Researcher: The target is a DUF5753 domain-containing protein from Saccharothrix.

Target sequence: MPERVKRFFATEETAAIIRVYQPMLLHGLVQTERYARAVISTNSSLSPIDVERLVRARMARKERLTSDDPPTVHLVVEEHVLRACIGGVEVMREQLEHLADLARRGVVELRVVPTSLGAHPCIGAPLFLVLTPEGGRRPNLVYVETLTDGVFVDEPDRIARYEATMSELLPLALSPSESLSLLGTVIAKL

Starting binder sequence: MKSYLEKYKKMSDEELEEVMEKIFLEFRRLMESGELTPEKAMELAQQMVELLSLESGDRFGIFRQMGARILSPEDMELFQVYMKEYLEYLEKNQ

The predicted pose of the binder on its target:
Amino acid sequence: MPERVKRFFATEETAAIIRVYQPMLLHGLVQTERYARAVISTNSSLSPIDVERLVRARMARKERLTSDDPPTVHLVVEEHVLRACIGGVEVMREQLEHLADLARRGVVELRVVPTSLGAHPCIGAPLFLVLTPEGGRRPNLVYVETLTDGVFVDEPDRIARYEATMSELLPLALSPSESLSLLGTVIAKL
Amino acid sequence: MKSYLEKYKKMSDEELEEVMEKIFLEFRRLMESGELTPEKAMELAQQMVELLSLESGDRFGIFRQMGARILSPEDMELFQVYMKEYLEYLEKNQ
């Protein structure tokens, strides 16, 4: 009876490529437990029990990163996100060291948008994800997050616009090696 | 735990979408009022899982769009955690 629902969750969790523009926070797949708790705890409508339920769910999702069939993960992160001291200095240091380890090991590709760049194609945009399904037979999915809801973008021309805008940003961002260097500098100054 | 499937099987697509919306709105109401309990959350999760289990249609797209429209990203994440917990409950008790 519920096999269709189980397949839905399994299929949705198996995007082959995950591309994320992050203007404000680090993506859940790279969050440490303490960083995730600090972020989730800001939601005043969550009970302490549900905060921990969400933290556990996020940590469980990270297991795919070390699986036999990991997703390809591309993170485009505004520099100020690395500098926002979420959870305090010790929590943030742990988080940034974890991010550096993931990037160094090639688990994620990190590209930082430096503050010196100023205006760029994604300026003013909220967080959005471009998800490429496994198998390559379905179109990409775009998901945009706002404070009170999300927007799934399913119209092909609009999906293409998000993809193009992200592609225009990439050559303006720091390279992966430059991004790792910047991250090391940020960690050293904590 | 009582099944909702026999009631759902008698409903039109429009009626089922109205039920889906009511489930999301009740989850939101309980979250906003501080009245959500694990028991109430599991009841709503059961209702949604059984609705989505109907073979008479494919409603996963509507589920995704409607949930995203009604619930904040974190509240939607939580609702889906409860749906997965309900599925695990079924496996352990079957």
């Amino acid at each position: 009876m519920p096999e269709r629902v189980k397949r839905f969750f399994a299929t949705e969790e198996t995007a082959a490529i995950i591309r994320v523009y992050q203007p404000m926070l680090l993506h859940g797949l790279v969050q440490t437990e303490r960083y995730a708790r600090a972020v989730i705890s800001t939601n005043s409508s969550l009970s302490p029990i549900d905060v921990e339920r969400l933290v556990r769910a996020r940590m469980a999702r990270k297991e795919r990163l070390t699986s036999d069939d990991p997703p390809t993960v591309h993170l485009v992160v505004e520099e100020h996100v690395l500098r926002a001291c979420i959870g305090g200095v010790e929590v943030m240091r742990e988080q940034l060291e974890h991010l550096a380890d993931l990037a160094r090991r090639g688990v994620v590709e990190l590209r930082v948008v430096p503050t010196s760049l100023g205006a760029h194609p994604c300026i003013g945009a909220p967080l959005f994800l471009v998800l490429t399904p496994e198998g390559g037979r379905r179109p990409n999915l775009v998901y945009v997050e706002t404070l009170t809801d999300g927007v799934f973008v399913d119209e092909p021309d609009r999906i293409a616009r998000y993809e193009a805008t992200m592609s225009e940003l990439l050559p303006l961002a720091l390279s992966p090696s430059e991004s790792l260097s910047l991250l090391g500098t940020v960690i050293a100054k904590l | 735990m009582k099944s909702y499937l026999e009631k759902y099987k008698k409903m039109s697509d429009e009626e089922l979408e109205e039920v889906m919306e009511k489930i999301f709105l009740e989850f939101r109401r309980l979250m906003e009022s501080g009245e959500l309990t694990p028991e109430k959350a599991m009841e709503l999760a059961q209702q949604m899982v059984e609705l989505l289990s109907l073979e008479s249609g494919d409603r996963f797209g509507i589920f995704r769009q409607m949930g995203a429209r009604i619930l904040s990203p974190e509240d939607m994440e939580l609702f889906q955690v409860y749906m997965k917990e309900y599925l695990e409950y079924l496996e352990k008790n079957q």

Modeller: Every structure, and every gain, loss or neutral effect, is a computational estimate rather than a measurement.

Researcher: The binder's Phe63, in helix 4, rests against target Phe8. Would Phe63→Tyr compromise its hold?

Modeller: Unlikely; the predicted hold stays about the same. Tyrosine keeps the Phe8 contact, so the added hydroxyl seems tolerated. The starting design remains the current lead.

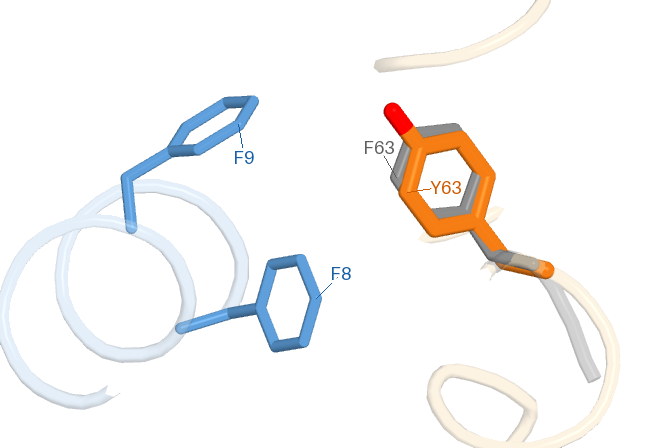
Phe63→Tyr beside target Phe8 and Phe9, with the old side chain gray, the new one orange and target residues blue. Only one of the repeated predictions is pictured each time, with dashes for its possible hydrogen bonds; some don't hold up in repeat predictions, and the text doesn't count them.

Researcher: In the same helix, Phe60 touches target Arg4, Val5 and Phe8, while Arg64 touches Phe8 and Phe152 and forms a salt bridge with Glu12. Would Phe60→Tyr/Arg64→Tyr disrupt binding?

Modeller: Yes, predicted binding weakens. Tyr60 retains only target Phe8, and Tyr64 trades the salt bridge for a hydrogen bond to Glu12. Either loss could be responsible.

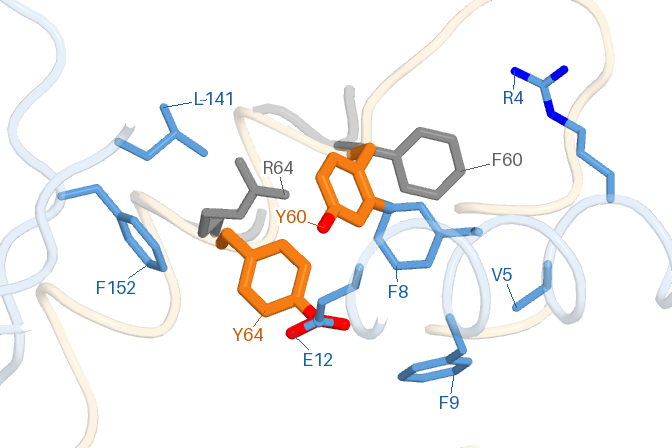
Phe60→Tyr/Arg64→Tyr near target Arg4, Val5, Phe8, Glu12 and Phe152.

Researcher: Leu78, in binder helix 5, sits against target Asp50, Arg53 and Leu54. What would you anticipate from Leu78→Phe?

Modeller: A steep decline in predicted binding, with no reliable placement of the binder. The rigid ring is probably too bulky for the space leucine fills.

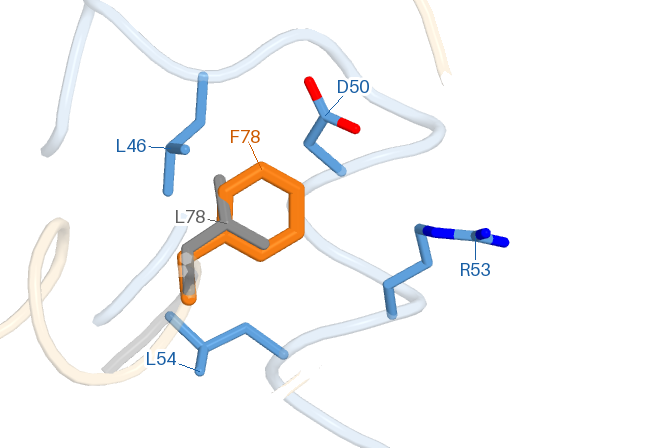
Leu78→Phe among target Leu46, Asp50, Arg53 and Leu54.

Researcher: Binder Val49, in helix 3, touches target Val5, and loop residue Ser72 makes a backbone hydrogen bond with target Thr148. Suppose Val49→Thr/Ser72→Thr were present. Would the binder be poorer?

Modeller: No, it is predicted to be about as good. The contacts persist, plausibly because threonine resembles valine in shape and the backbone bond doesn't require serine. Neither substitution is kept.

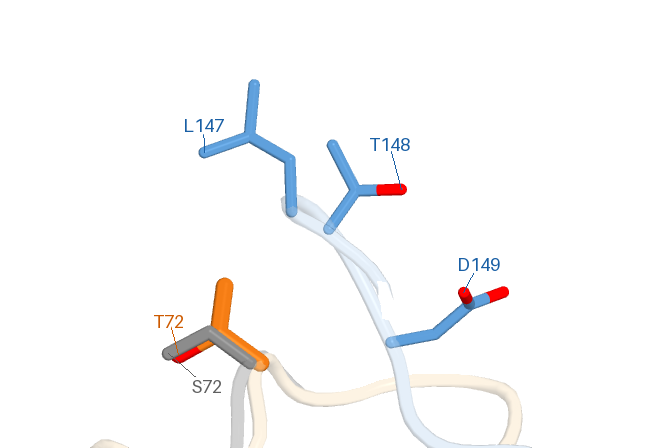
Ser72→Thr beside target Leu147, Thr148 and Asp149.

Researcher: Glu85, in binder helix 5, forms a salt bridge with target Arg53. With Glu85→Arg, would the complex be more or less stable?

Modeller: Much less stable in the prediction, with no dependable binding arrangement. The reversal likely replaces attraction with repulsion near target Arg53 and Arg56.

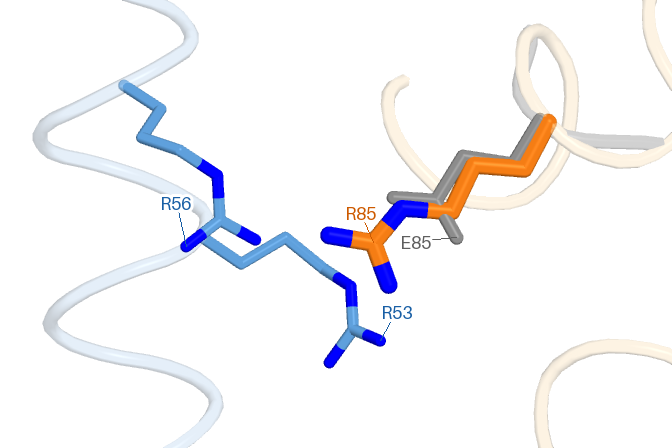
Glu85→Arg near target Arg53 and Arg56, with the mutant overlaid on the earlier design's pose.

Researcher: Binder Val49 contacts target Val5, loop residue Asp58 grazes Arg4, and Pro73 in helix 5 lies against Glu145 and Asp149. Would Val49→Met/Asp58→Glu/Pro73→Phe compromise the hold?

Modeller: Yes, the modelled hold loosens. Met49 adds target Phe9, Glu58 has no lasting partner, and Phe73 exchanges target Asp149 for Tyr143. Proline may suit the start of that helix better, but the substitutions can't be separated.

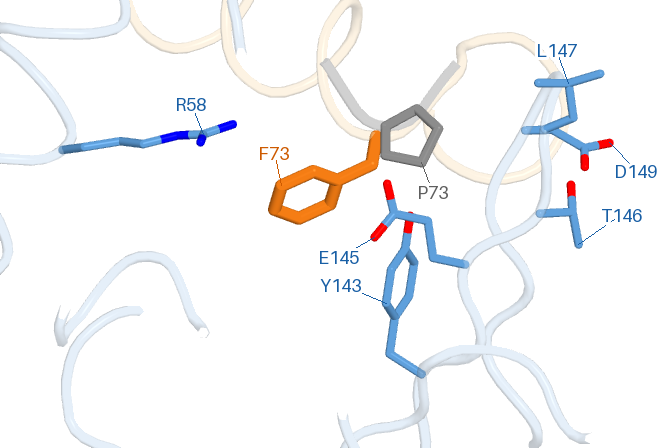
Pro73→Phe near target Tyr143, Glu145 and Asp149.

Researcher: Met31 in binder helix 2 touches target Ser45 and Leu46, Pro38 in helix 3 has no regular contact, and Ala68 in helix 4 meets target Gly150 and Phe152. Would Met31→Arg/Pro38→Glu/Ala68→Ser disrupt binding?

Modeller: No, it enhances predicted binding, and this mutant becomes the current lead. Arg31 hydrogen-bonds to target Ser45, Glu38 forms a salt bridge with target Arg53, and Ser68 preserves the backbone bond to target Gly150. The added polar pairings may help, though none is isolated.

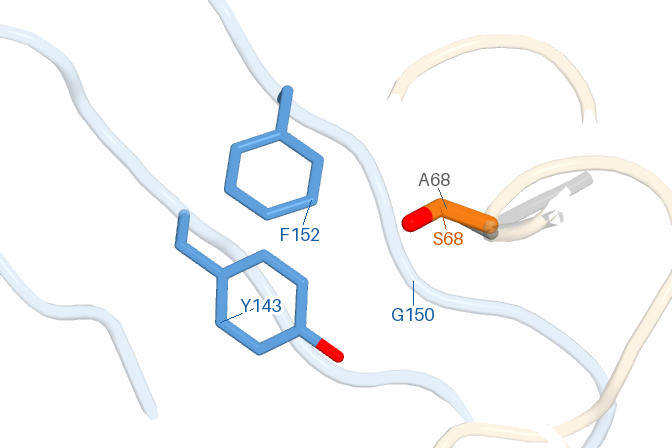
Ala68→Ser beside target Tyr143, Gly150 and Phe152.

Researcher: The binder's loop residue Gly57 bonds to target Arg4 through the backbone, Arg64 pairs with Glu12, and Tyr82 in helix 5 hydrogen-bonds to Asp50 and Arg53. What would you expect from Gly57→Glu/Arg64→Tyr/Tyr82→Gln?

Modeller: A large predicted decline, leaving no trustworthy pose to inspect. Removing the Arg64 charge and the Tyr82 ring may weaken separate anchors at once, and Glu57 could contribute too.

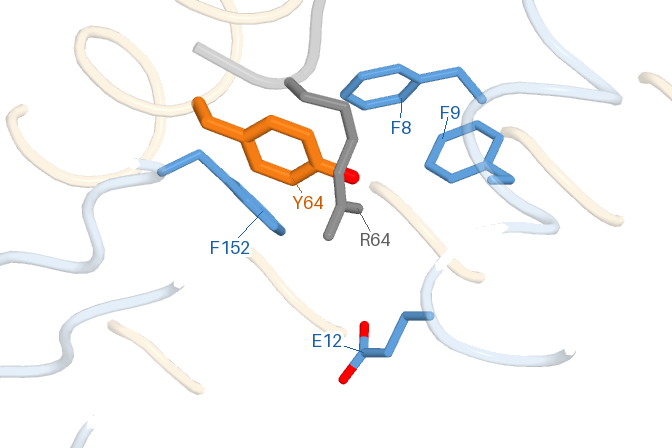
Arg64→Tyr near target Phe8, Phe9, Glu12 and Phe152.

Researcher: Glu74, in binder helix 5, hydrogen-bonds to target Asn43 and touches target Leu54. Suppose Glu74→Ile were present. Would the binder be poorer?

Modeller: No, it is predicted to be better, and becomes the current lead. Isoleucine nestles against target Ile40, Asn43 and Leu54. This partly hydrophobic patch apparently rewards nonpolar packing more than the lost hydrogen bond.

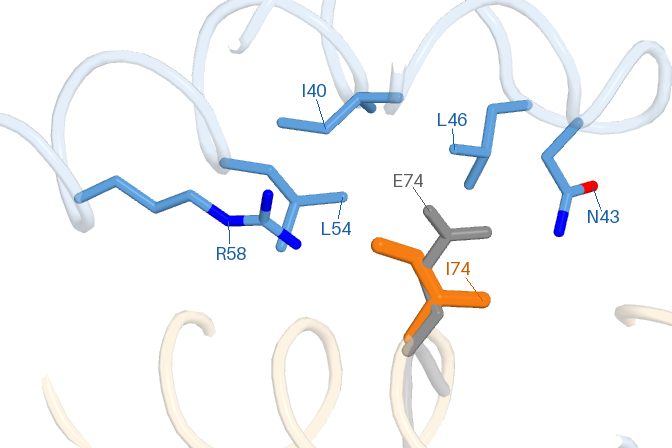
Glu74→Ile among target Ile40, Asn43, Leu46, Leu54 and Arg58.

Researcher: Binder Arg31 bonds to target Ser45, the binder's own Leu54, in a loop, makes a backbone bond to target Arg4, and Pro73 contacts Glu145 and Asp149. Would Arg31→Leu/Leu54→Trp/Pro73→Arg make the complex more or less stable?

Modeller: Far less stable, by prediction. Leu31 and Trp54 hardly reach the target, and the loop's bonds to target Arg4 disappear. Arg73 pairs with target Glu145 but approaches the positive Arg58. Lost contacts and repulsion could both contribute.

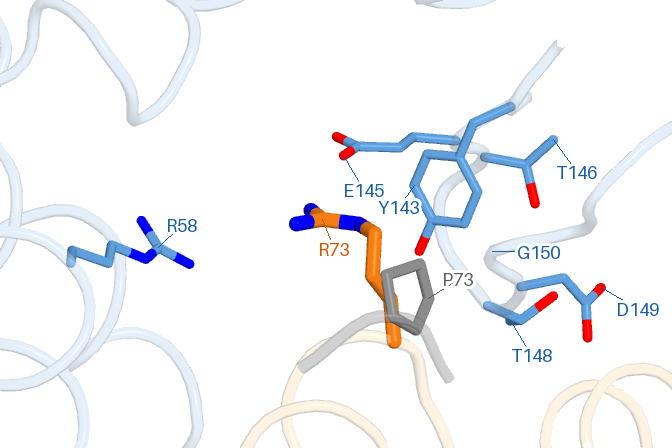
Pro73→Arg near target Arg58, Glu145 and Asp149.

Researcher: Glu55, in that binder loop, only brushes target Arg4. Would Glu55→Arg compromise the hold?

Modeller: Unlikely; the modelled hold is much the same. Arg55 lies against target Arg4, while binder Gly57 loses its bond there. Charge seems to matter little at this position, and the current lead stands.

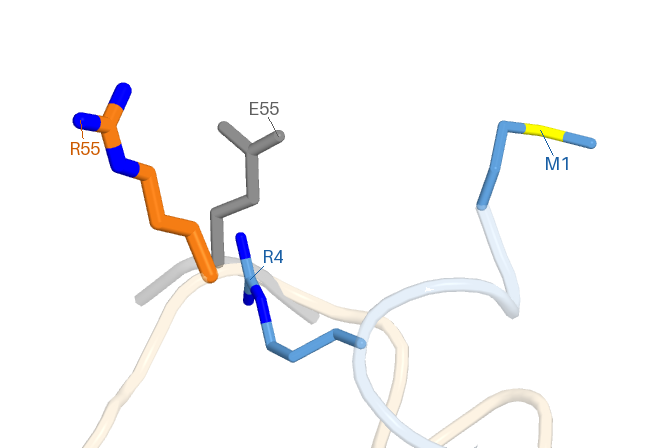
Glu55→Arg beside target Met1 and Arg4.

Researcher: Binder Arg31 contacts target Ser45 and Leu46, and Ser68 contacts Gly150 and Phe152. Would the reversion Arg31→Met/Ser68→Ala disrupt binding?

Modeller: No, predicted binding looks undisturbed. Met31 touches target Ser45 without hydrogen bonding, and Ala68 retains the backbone bond. This suggests Glu38 supplied much of the earlier gain, though it never appears as a lone substitution. The current lead keeps Arg31 and Ser68.

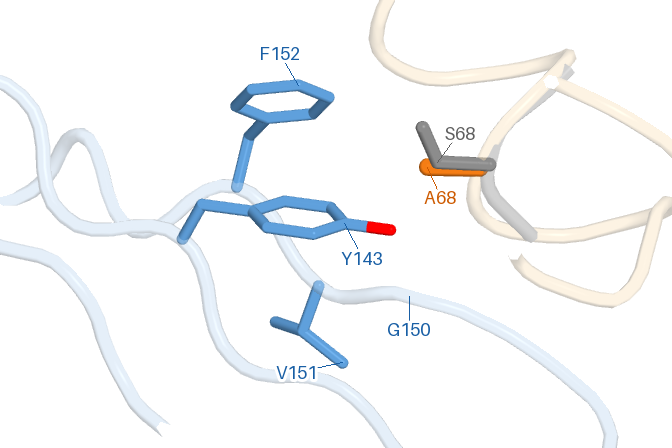
Ser68→Ala beside target Tyr143, Gly150, Val151 and Phe152.

Researcher: Glu21, in binder helix 2, has no persistent target contact, and Phe63 rests on target Phe8. What would you anticipate from Glu21→Arg/Phe63→Tyr?

Modeller: A predicted improvement, making this the current lead. Arg21 has no steady partner on the target, and Tyr63 stays on Phe8. Elsewhere, binder Arg69 gains a salt bridge with target Asp149, and Ser68 another hydrogen bond to Gly150. Tyr63 alone was neutral in the starting design, so Arg21 or the combination may act indirectly; their own contacts don't explain the gain.

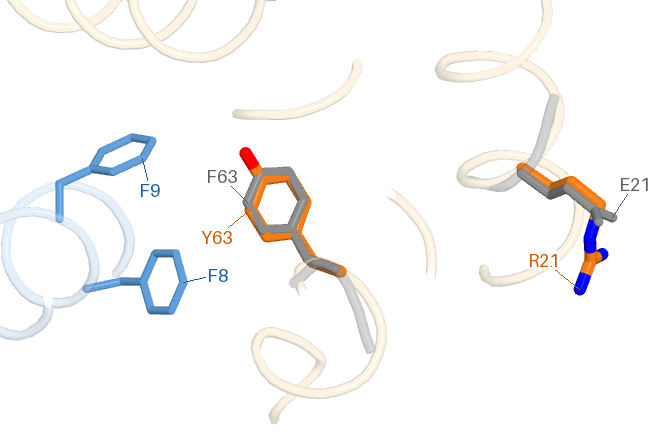
Glu21→Arg/Phe63→Tyr, shown with target Phe8 and Phe9.

Researcher: Binder Gly57 has its backbone bond to target Arg4. Suppose Gly57→Tyr were present. Would the binder be poorer?

Modeller: No, about as good in the prediction. Tyrosine only skims target Arg4, so that bond appears dispensable and the loop seems to have room. The current lead is unchanged.

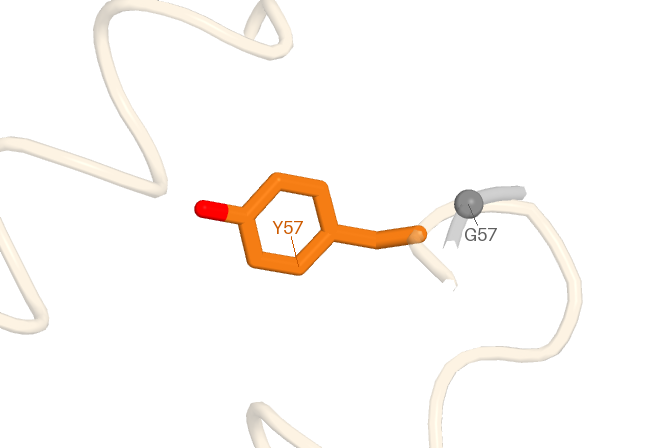
Gly57→Tyr, with no target residue near enough to be drawn.

Researcher: In binder helix 5, Tyr82 hydrogen-bonds to target Asp50 and Arg53, while Lys84 touches Phe9 and pairs with Glu13. Would Tyr82→Leu/Lys84→Met make the complex more or less stable?

Modeller: Less stable, as computed. Leu82 still touches target Arg53 and Met84 still touches Phe9, but the hydrogen bonds and salt bridge are gone. Nonpolar contact probably cannot replace them, though each substitution's share is unknown.

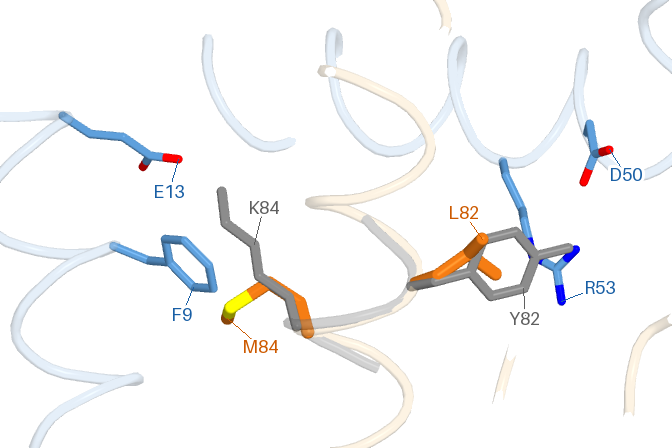
Tyr82→Leu/Lys84→Met near target Phe9, Glu13, Asp50 and Arg53.

Researcher: Which design is best overall?

Modeller: The current lead, carrying Glu21→Arg/Met31→Arg/Pro38→Glu/Phe63→Tyr/Ala68→Ser/Glu74→Ile. It is predicted to bind far better than the starting design, with a confidently modelled interface.

Final binder sequence: MKSYLEKYKKMSDEELEEVMRKIFLEFRRLRESGELTEEKAMELAQQMVELLSLESGDRFGIYRQMGSRILSPIDMELFQVYMKEYLEYLEKNQ

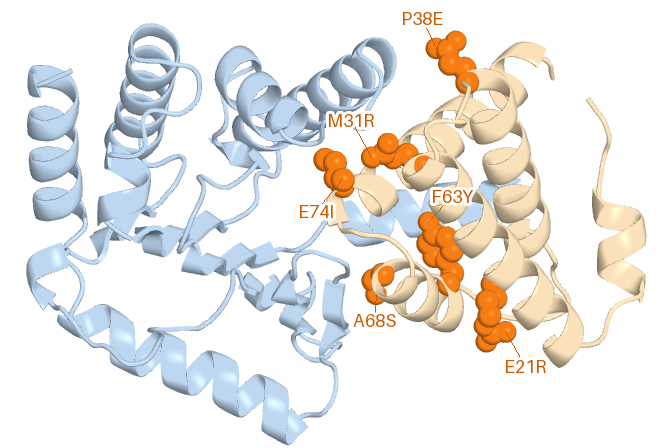
The final complex, with the target pale blue, the binder pale orange and side chains that differ from the start as orange spheres.

Researcher: What does this target want from a binder?

Modeller: The predictions favor an interface carried mainly by binder helices 4 and 5. Around target Arg53, they favor acidic Glu85, probably helped by Glu38 from helix 3, and Tyr82, which also hydrogen-bonds to target Asp50. Nearby, target Ile40 and Leu54 suit compact hydrophobic side chains, supplied by Ile74 and Leu78.

Along the target's first helix, the favored design puts aromatic rings at binder positions 60 and 63 against Phe8, with positive Arg64 and Lys84 opposite target Glu12 and Glu13. Small residues at binder positions 68 and 72 accommodate backbone bonds to target Gly150 and Thr148, while binder positions 55 and 57 appear tolerant.

The clearest things to avoid are arginine at binder position 85 and a bulky ring at 78. Replacing binder Arg64, Pro73 or Tyr82 also accompanies weaker predicted binding, but only in combined mutants, so those warnings are less certain.